Changing a minibinder's side chains against ubiquitin-related modifier 1

The target was ubiquitin-related modifier 1, a ubiquitin-like protein, from fungi of the Sordariomycetes. Its site combined hydrophobic side chains on a beta sheet with a neighboring acidic loop and helix.

Target sequence: MPSDPAASSAASQAAVAPPTSHTAAAAAAAPPPSDKQQTPTLSIVVEFSGGLEMLFSHQTRHQLALPSTDDQGSPANIAFLIDYLCRHTMKDARKDLFVLDGNLRPGILVLINDADWELEGEEEYVIQPGDNILFVSTLHGG

Starting minibinder, 66 residues: RKEIEEEIRRYLIRVMGLSESVADKFVSILKNGGSEVSRRLAERLKEIAKNYDPDEFYELLEEIVQ

This is the structural model for those sequences.
Amino acid sequence: MPSDPAASSAASQAAVAPPTSHTAAAAAAAPPPSDKQQTPTLSIVVEFSGGLEMLFSHQTRHQLALPSTDDQGSPANIAFLIDYLCRHTMKDARKDLFVLDGNLRPGILVLINDADWELEGEEEYVIQPGDNILFVSTLHGG
Amino acid sequence: RKEIEEEIRRYLIRVMGLSESVADKFVSILKNGGSEVSRRLAERLKEIAKNYDPDEFYELLEEIVQ
């Protein structure tokens, strides 16, 4: 009685039921839970002018709690901030007014605490708590 | 000197489209210069302004960073 049909249907199910492992791949659970401790954040201000604010809810000043590290565990720098702004803060689909080919659009000025970012290391400047980062576009049309 | 500051401020707002607060910040940075910070900002502004008929603006920038 238990041996017959149950065994054969068990066999046929074996191939199907284990797609759980397939869900386990959704274990994209790759969330490294053991270290699910929240990433410390940096309290910073980001400002936009020259029309860029249109991409960001028409707000010129944004108080952000920026993750202190990127996805690779490296300290958050300006490149990370630019990507973060595009992914999480931008509310307009015209991303190319801000970045081109993964880089800040030419013609956008960046000040880090009032200093042109060239003096601070540009994209590689590691962001500090309390920083003020200003992005200014001066070109649209013309 | 203050006339130079106001002319730069006006250019930043009216020609480059900056907000008043950002224009005031830029003027302050340029004024307090003679340092690398102010001169670098002036050079950056010159590069941007070449698309906006910059001749008077270049002269104003040179004056204010002195």
């Amino acid at each position: 009685m238990p041996s017959d049909p149950a065994a054969s249907s068990a066999a046929s199910q074996a191939a199907v039921a284990p797609p759980t492992s397939h869900t386990a791949a959704a274990a994209a659970a790759a969330p490294p839970p053991s270290d699910k401790q929240q990433t410390p954040t940096l309290s910073i201000v980001v400002e936009f002018s020259g029309g860029l604010e249109m991409l960001f809810s028409h707000q010129t000043r944004h108080q952000l709690a920026l993750p202190s590290t990127d996805d690779q565990g490296s300290p958050a720098n300006i490149a990370f901030l630019i990507d973060y702004l595009c992914r999480h803060t931008m509310k307009d689909a015209r991303k190319d007014l801000f970045v081109l080919d993964g880089n800040l659009r030419p013609g956008i000025l960046v000040l880090i605490n009032d200093a042109d970012w060239e003096l601070e290391g540009e994209e590689e400047y590691v962001i500090q708590p309390g920083d003020n980062i200003l992005f200014v576009s001066t070109l649209h049309g013309g | 000197r203050k006339e130079i500051e106001e002319e730069i401020r006006r250019y930043l707002i009216r020609v480059m489209g900056l907000s008043e607060s950002v224009a005031d910040k830029f003027v302050s940075i340029l004024k307090n210069g003679g340092s690398e910070v102010s001169r670098r900002l002036a050079e950056r502004l010159k590069e941007i302004a070449k698309n906006y008929d910059p001749d008077e603006f270049y002269e104003l920038l040179e004056e204010i960073v002195q």

The target's L109, L111, L134 and V136 formed the hydrophobic surface, with T138 just beyond, while D114, D116 and E118 supplied negative charge. The binder met this site mainly through its second and third helices. All structures and binding effects described here, however plausible, were computed rather than measured. Each mutant was made from, and compared with, the best design so far, called the working design. Replacements were always in the binder.

The first mutant carried R44→M in helix 3, where arginine lay against target L109 and formed salt bridges with D116 and E118. For this variant, binding was expected to be far weaker than the working design's. No reliable bound structure emerged. Methionine is long but uncharged, so losing the salt bridges was the likely cause.

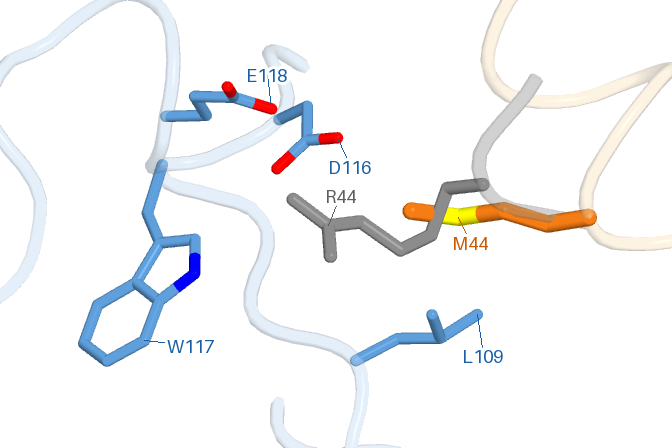
R44→M beside target L109, D116 and E118, with the old side chain gray, the new one orange and target residues blue. Only one of the repeated predictions is pictured each time, with dashes for its possible hydrogen bonds; some don't hold up in repeat predictions, and the text doesn't count them.

I29→L and R40→P came together. Isoleucine had touched target D114, while arginine had lain along D116, E118 and L119, pairing with E118. With these made, recognition of the target was predicted to deteriorate. Leucine still touched D114, but proline reached only L119. The lost charge and proline's tendency to disrupt helices were plausible causes, though neither replacement was isolated.

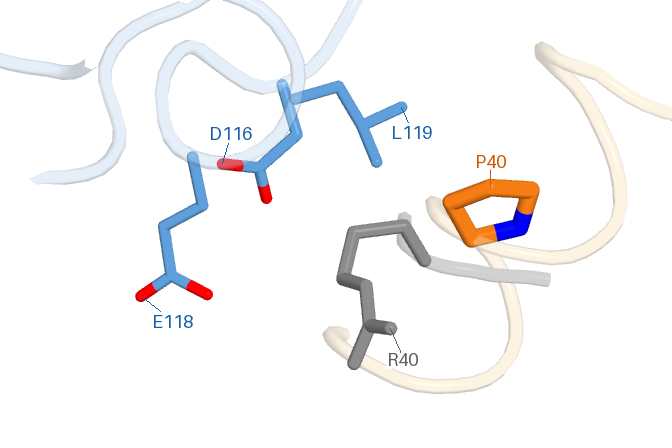
R40→P with target D116, E118 and L119.

F26→Y added a hydroxyl to a helix 2 ring that rested on target L109, L111 and L134. What it produced was far weaker predicted binding. The binder could not be placed with confidence, perhaps because a hydroxyl among leucines would give up water without gaining a hydrogen-bond partner.

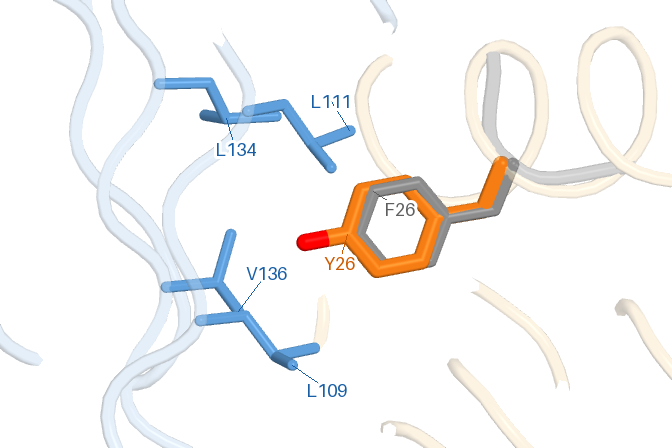
F26→Y with target L109, L111 and L134.

The next mutant paired K25→R with S38→A. Lysine had formed a salt bridge with target D114 and touched L134, whereas serine had no lasting contact. Binding was expected to be on par with the working design's, which stayed unchanged. Arginine kept both contacts and added a salt bridge to target E47 and a hydrogen bond to N132. Such polar contacts may only repay the cost of displacing water.

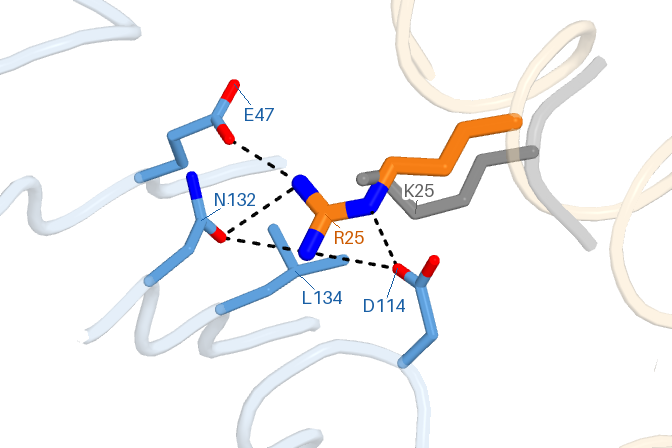
K25→R with target E47, D114, N132 and L134.

R44→F and I48→V replaced the arginine bridging target D116 and E118 and an isoleucine touching L109 and T138. Once both were made, predicted recognition deteriorated sharply. No dependable pose was found. Phenylalanine cannot form salt bridges, a likely reason, although the smaller valine might have contributed.

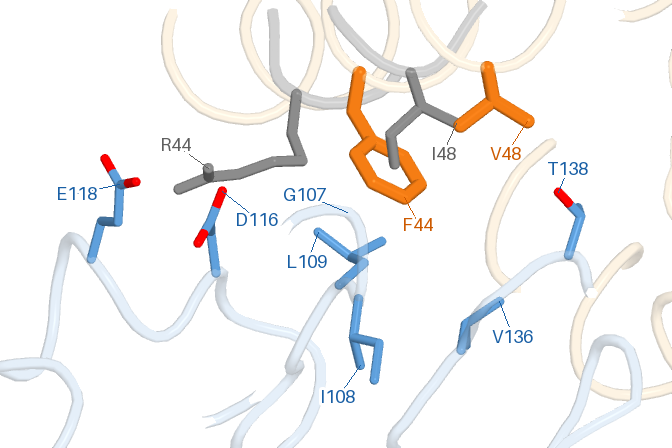
R44→F and I48→V with target L109, D116, E118 and T138.

R44→N replaced the same arginine, alongside L41→I at a leucine that only grazed target L111. The pair produced weaker computed binding. Isoleucine settled against target L111 and D116, asparagine touched L109 and hydrogen-bonded to D116, and binder K25 gained a salt bridge to target E47. These contacts may have cushioned the loss of arginine's charge without making up for it.

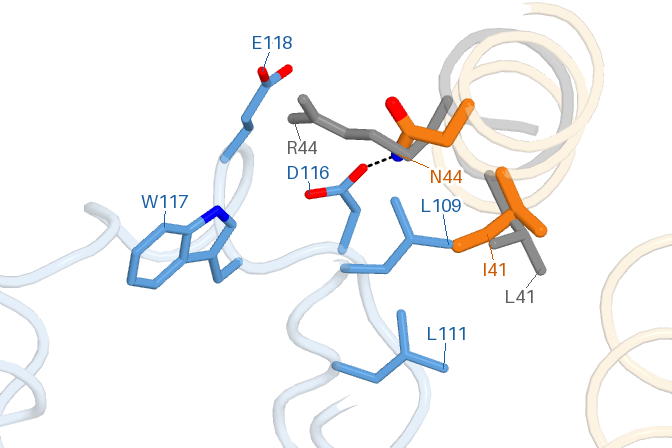
R44→N and L41→I with target L109, L111, D116 and E118.

R40→K exchanged one positive side chain for another where arginine met target D116, E118 and L119. For this variant, binding was expected to be stronger, and it became the working design. Lysine kept those contacts, including the E118 salt bridge, and binder R44 now also packed against target D116. Lysine's smaller tip may have left its neighbor more room.

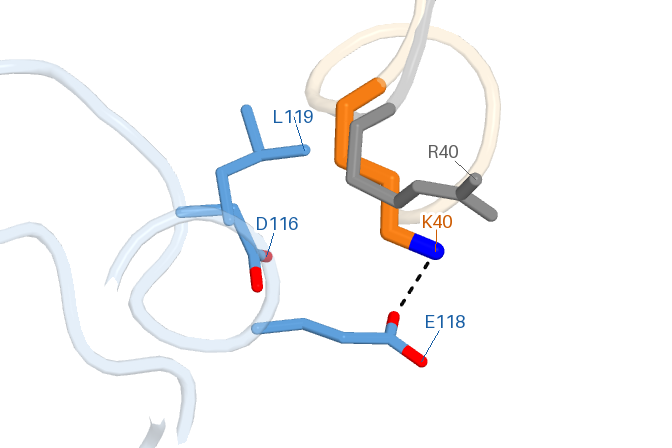
R40→K with target D116, E118 and L119.

F26→Y was tried in this new background, where phenylalanine still rested on target L109, L111 and L134. With it made, recognition was predicted to deteriorate greatly. Again there was no trustworthy pose, consistent with a polar group being unwelcome among these leucines.

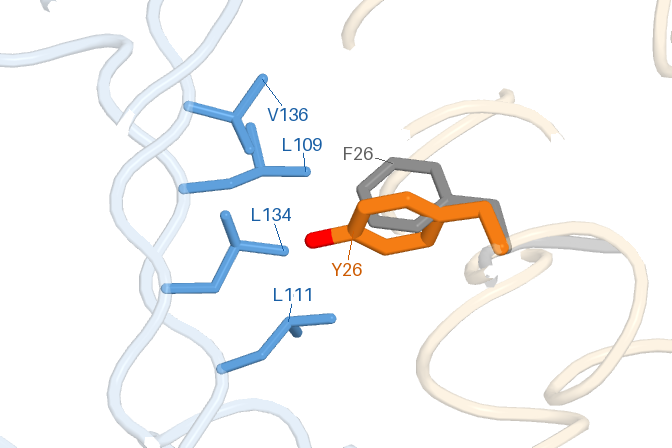
F26→Y laid onto the earlier design's pose, with target L109, L111 and L134.

R44→F was then made alone, at the arginine touching target L109 and pairing with D116 and E118. It produced much weaker modelled binding. The binder's placement was again uncertain. This replacement therefore sufficed without I48→V, probably because it deprived the acids of a partner.

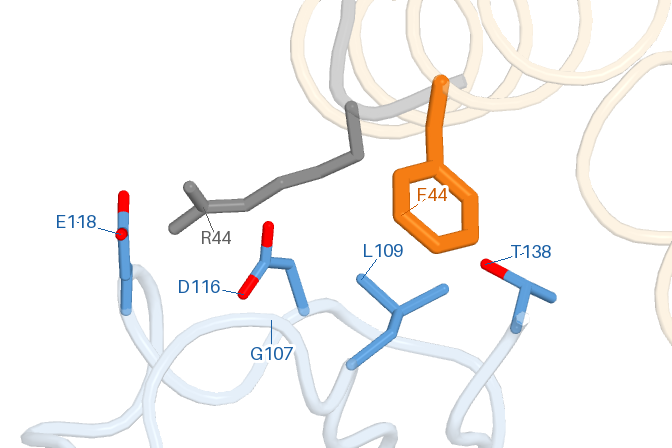
R44→F with target L109, D116 and E118.

K40→E reversed the charge of the lysine lying along target D116, E118 and L119. For this mutant, binding was expected to be far weaker than the working design's. Glutamate still touched D116 and L119, but sat close to the negative charges of D116 and E118, which presumably repelled it. Binder F26 also lost contact with target L134.

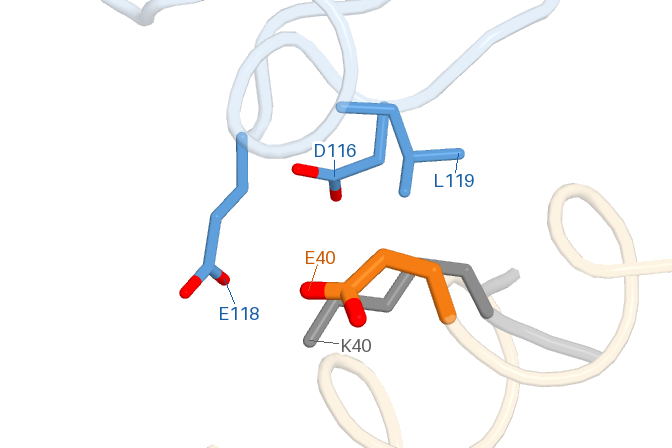
K40→E with target D116, E118 and L119.

K40→S put a short, neutral residue in place of the lysine paired with target E118. With this replacement, predicted recognition deteriorated. Serine hydrogen-bonded to target D116 and touched L119, but the salt bridge vanished, as did the packing of binder F26 and R44 against target L134 and D116, respectively. Removing the charge appeared less costly than reversing it.

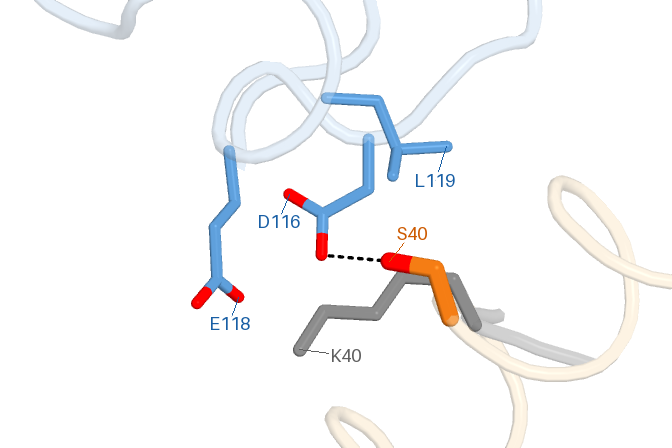
K40→S with target D116, E118 and L119.

K40→Y and I48→K changed that same lysine and an isoleucine now touching target T138. What they produced was far weaker predicted binding. Tyrosine kept the packing but traded the E118 salt bridge for a hydrogen bond, the new lysine touched T138, and binder K25 left target L134. Either losing a charge beside the acids or adding one near the hydrophobic surface could have been responsible.

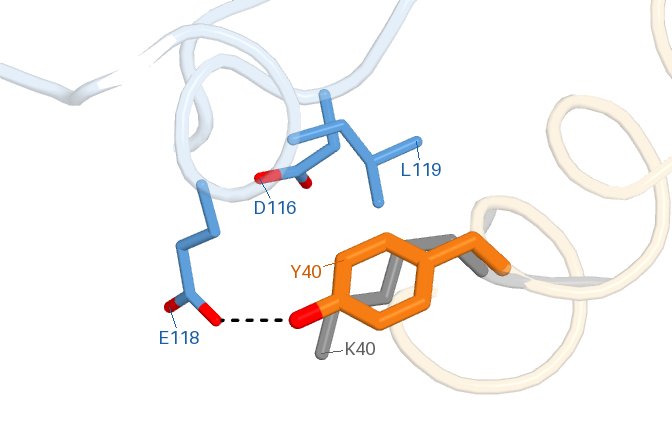
K40→Y with target D116, E118 and L119.

I48→M changed only the isoleucine on target T138. Binding was expected to be stronger than the working design's, and the replacement was carried forward with K40. Methionine lay against target L109 instead, suggesting that its longer, flexible chain reached a more hydrophobic partner.

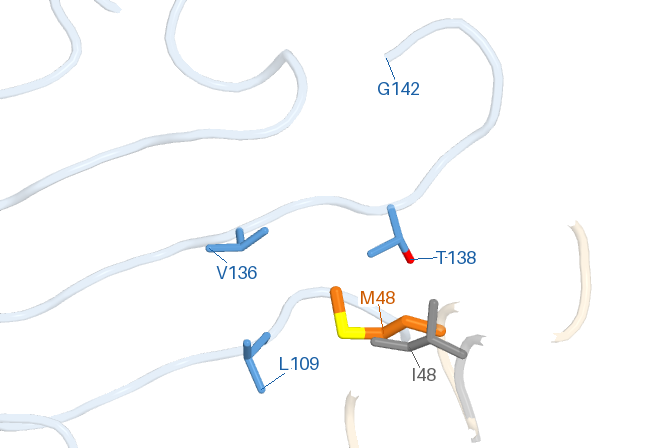
I48→M with target L109, V136 and T138.

V22→W and K40→H replaced a helix 2 valine touching target S49 and L134 and the lysine paired with E118. With both made, recognition was predicted to deteriorate severely. No convincing complex emerged. Tryptophan may have been too bulky, and mostly neutral histidine a poor partner for the acids, but their effects could not be separated.

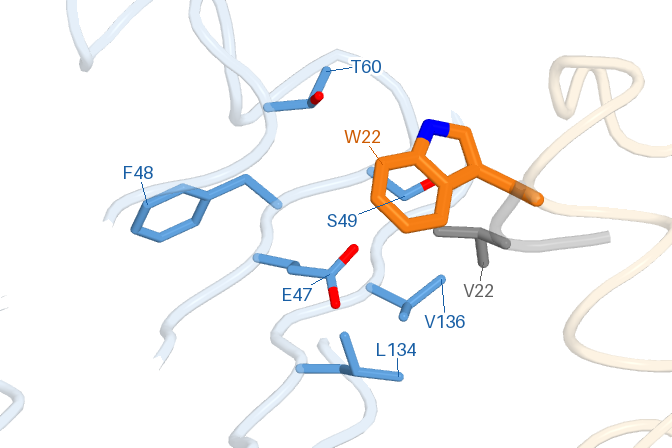
V22→W with target E47, S49 and L134.

F26→L came with N51→D. Phenylalanine had covered target L109, L111 and L134, while the loop asparagine had no persistent contact. The pair produced tighter predicted binding and joined the working design. Leucine only brushed L111 and L134, but binder K25 gained a salt bridge to target E47 and a hydrogen bond to N132, and binder M48 reached target V136. A smaller side chain may have let the helices resettle, though neither replacement could be credited alone.

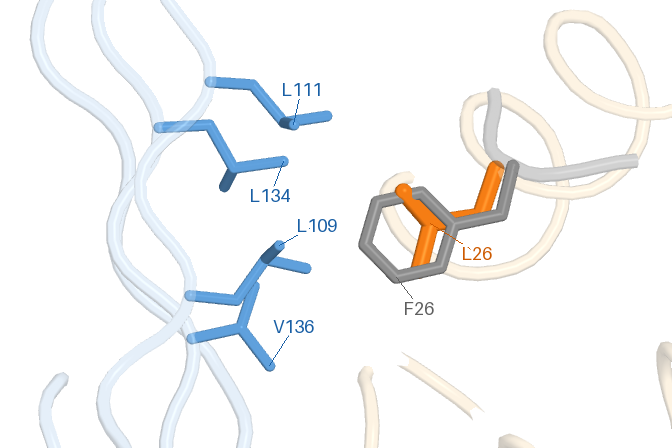
F26→L with target L109, L111, L134 and V136.

M48→G removed a side chain that by now touched target L109, V136 and S137. For this variant, binding was expected to be weaker. Glycine scarcely reached target T138, and binder Y52 lost its hydrogen bond and packing there. Lost hydrophobic contact and a more flexible helix were both plausible reasons.

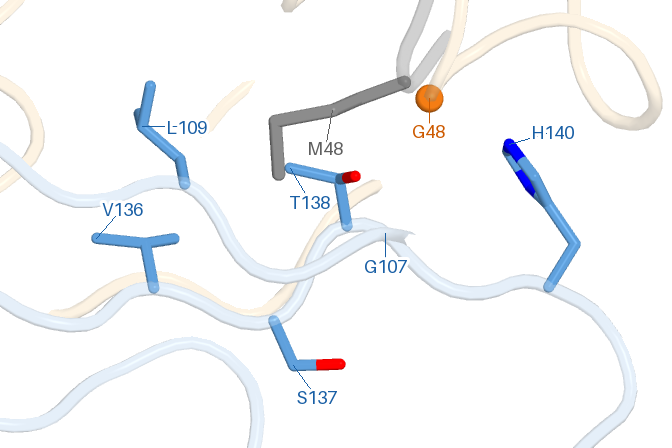
M48→G with target L109, V136, S137 and T138.

K2→R and G34→T altered two loop residues with no steady hold on the target. With these made, predicted recognition improved, and both were kept. Neither new residue made a lasting contact, so the interface offered no explanation.

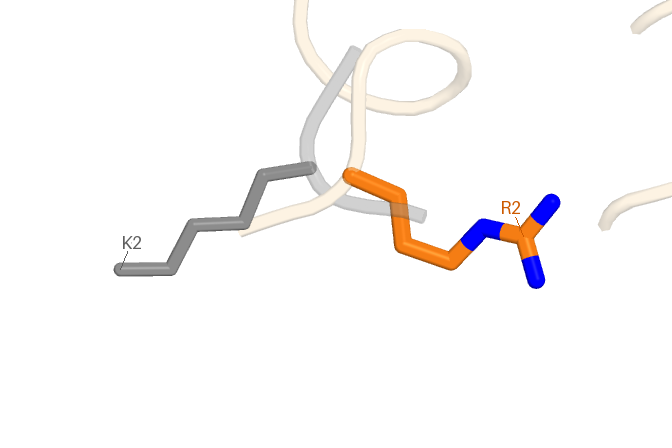
K2→R, with no target residue near enough to draw.

R1→S and A49→V changed the binder's first residue and one in helix 3, neither in regular contact with the target. They produced essentially unaltered computed binding and were not adopted. The new side chains likewise stayed out of the interface.

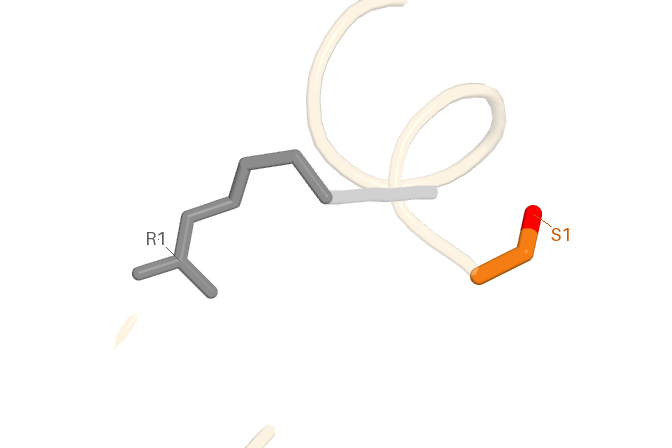
R1→S, with the old binder laid onto the new pose and no target residue near enough to draw.

K40→R restored arginine where lysine lay along target D116, E118 and L119. Binding was expected to be on par with the working design's, so lysine stayed. Arginine kept the D116 contact and the E118 salt bridge. Positive charge thus seemed to be the main requirement, with lysine's earlier advantage depending on the surrounding sequence.

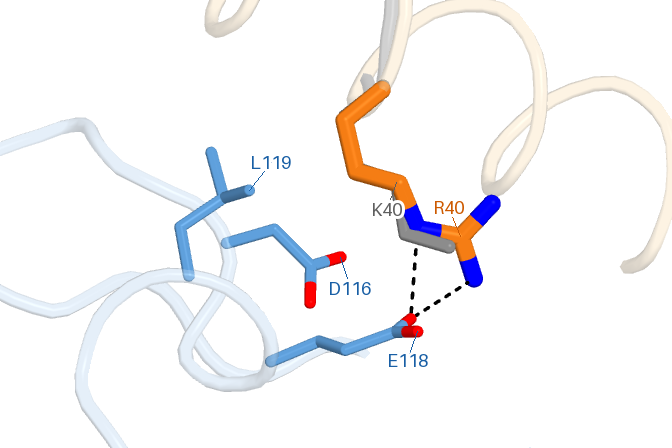
K40→R with target D116, E118 and L119.

The best design overall carried K2→R, F26→L, G34→T, R40→K, I48→M and N51→D. It was predicted to bind far better than the starting design, with a confidently modelled interface.

Final sequence: RREIEEEIRRYLIRVMGLSESVADKLVSILKNGTSEVSRKLAERLKEMAKDYDPDEFYELLEEIVQ

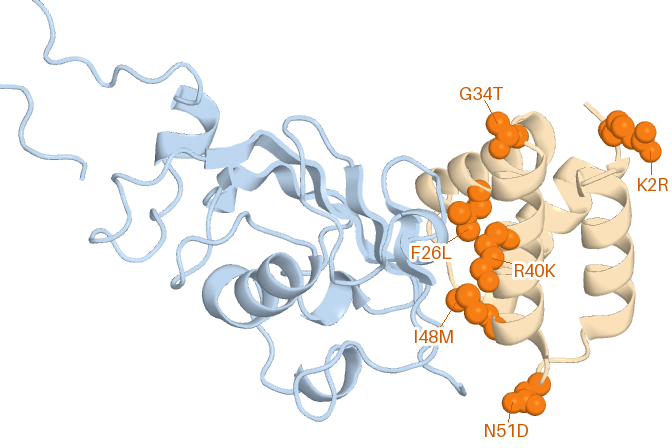
The final complex, with the target pale blue, the binder pale orange and side chains that differ from the start as orange spheres.

Taken together, the predictions favored positive side chains facing target D116 and E118: arginine at binder position 44, and lysine or, in the final background, arginine at 40. Over the target's L109, L111, L134 and V136 they favored nonpolar side chains, with methionine at binder position 48, valine retained at 22, and leucine at 26, the latter tested only alongside N51→D. Around this core, binder K25 paired with target E47, the backbone hydrogen bond between binder S19 and target S49 persisted, and binder Y52 lay against target H140 and G141. The loop pair R2 and T34 was favored for reasons the contacts did not show. The predictions argued against uncharged residues at 40 or 44, an acid at 40, tyrosine at 26 and glycine at 48, and less certainly, since each came with another replacement, against tryptophan at 22 and lysine at 48.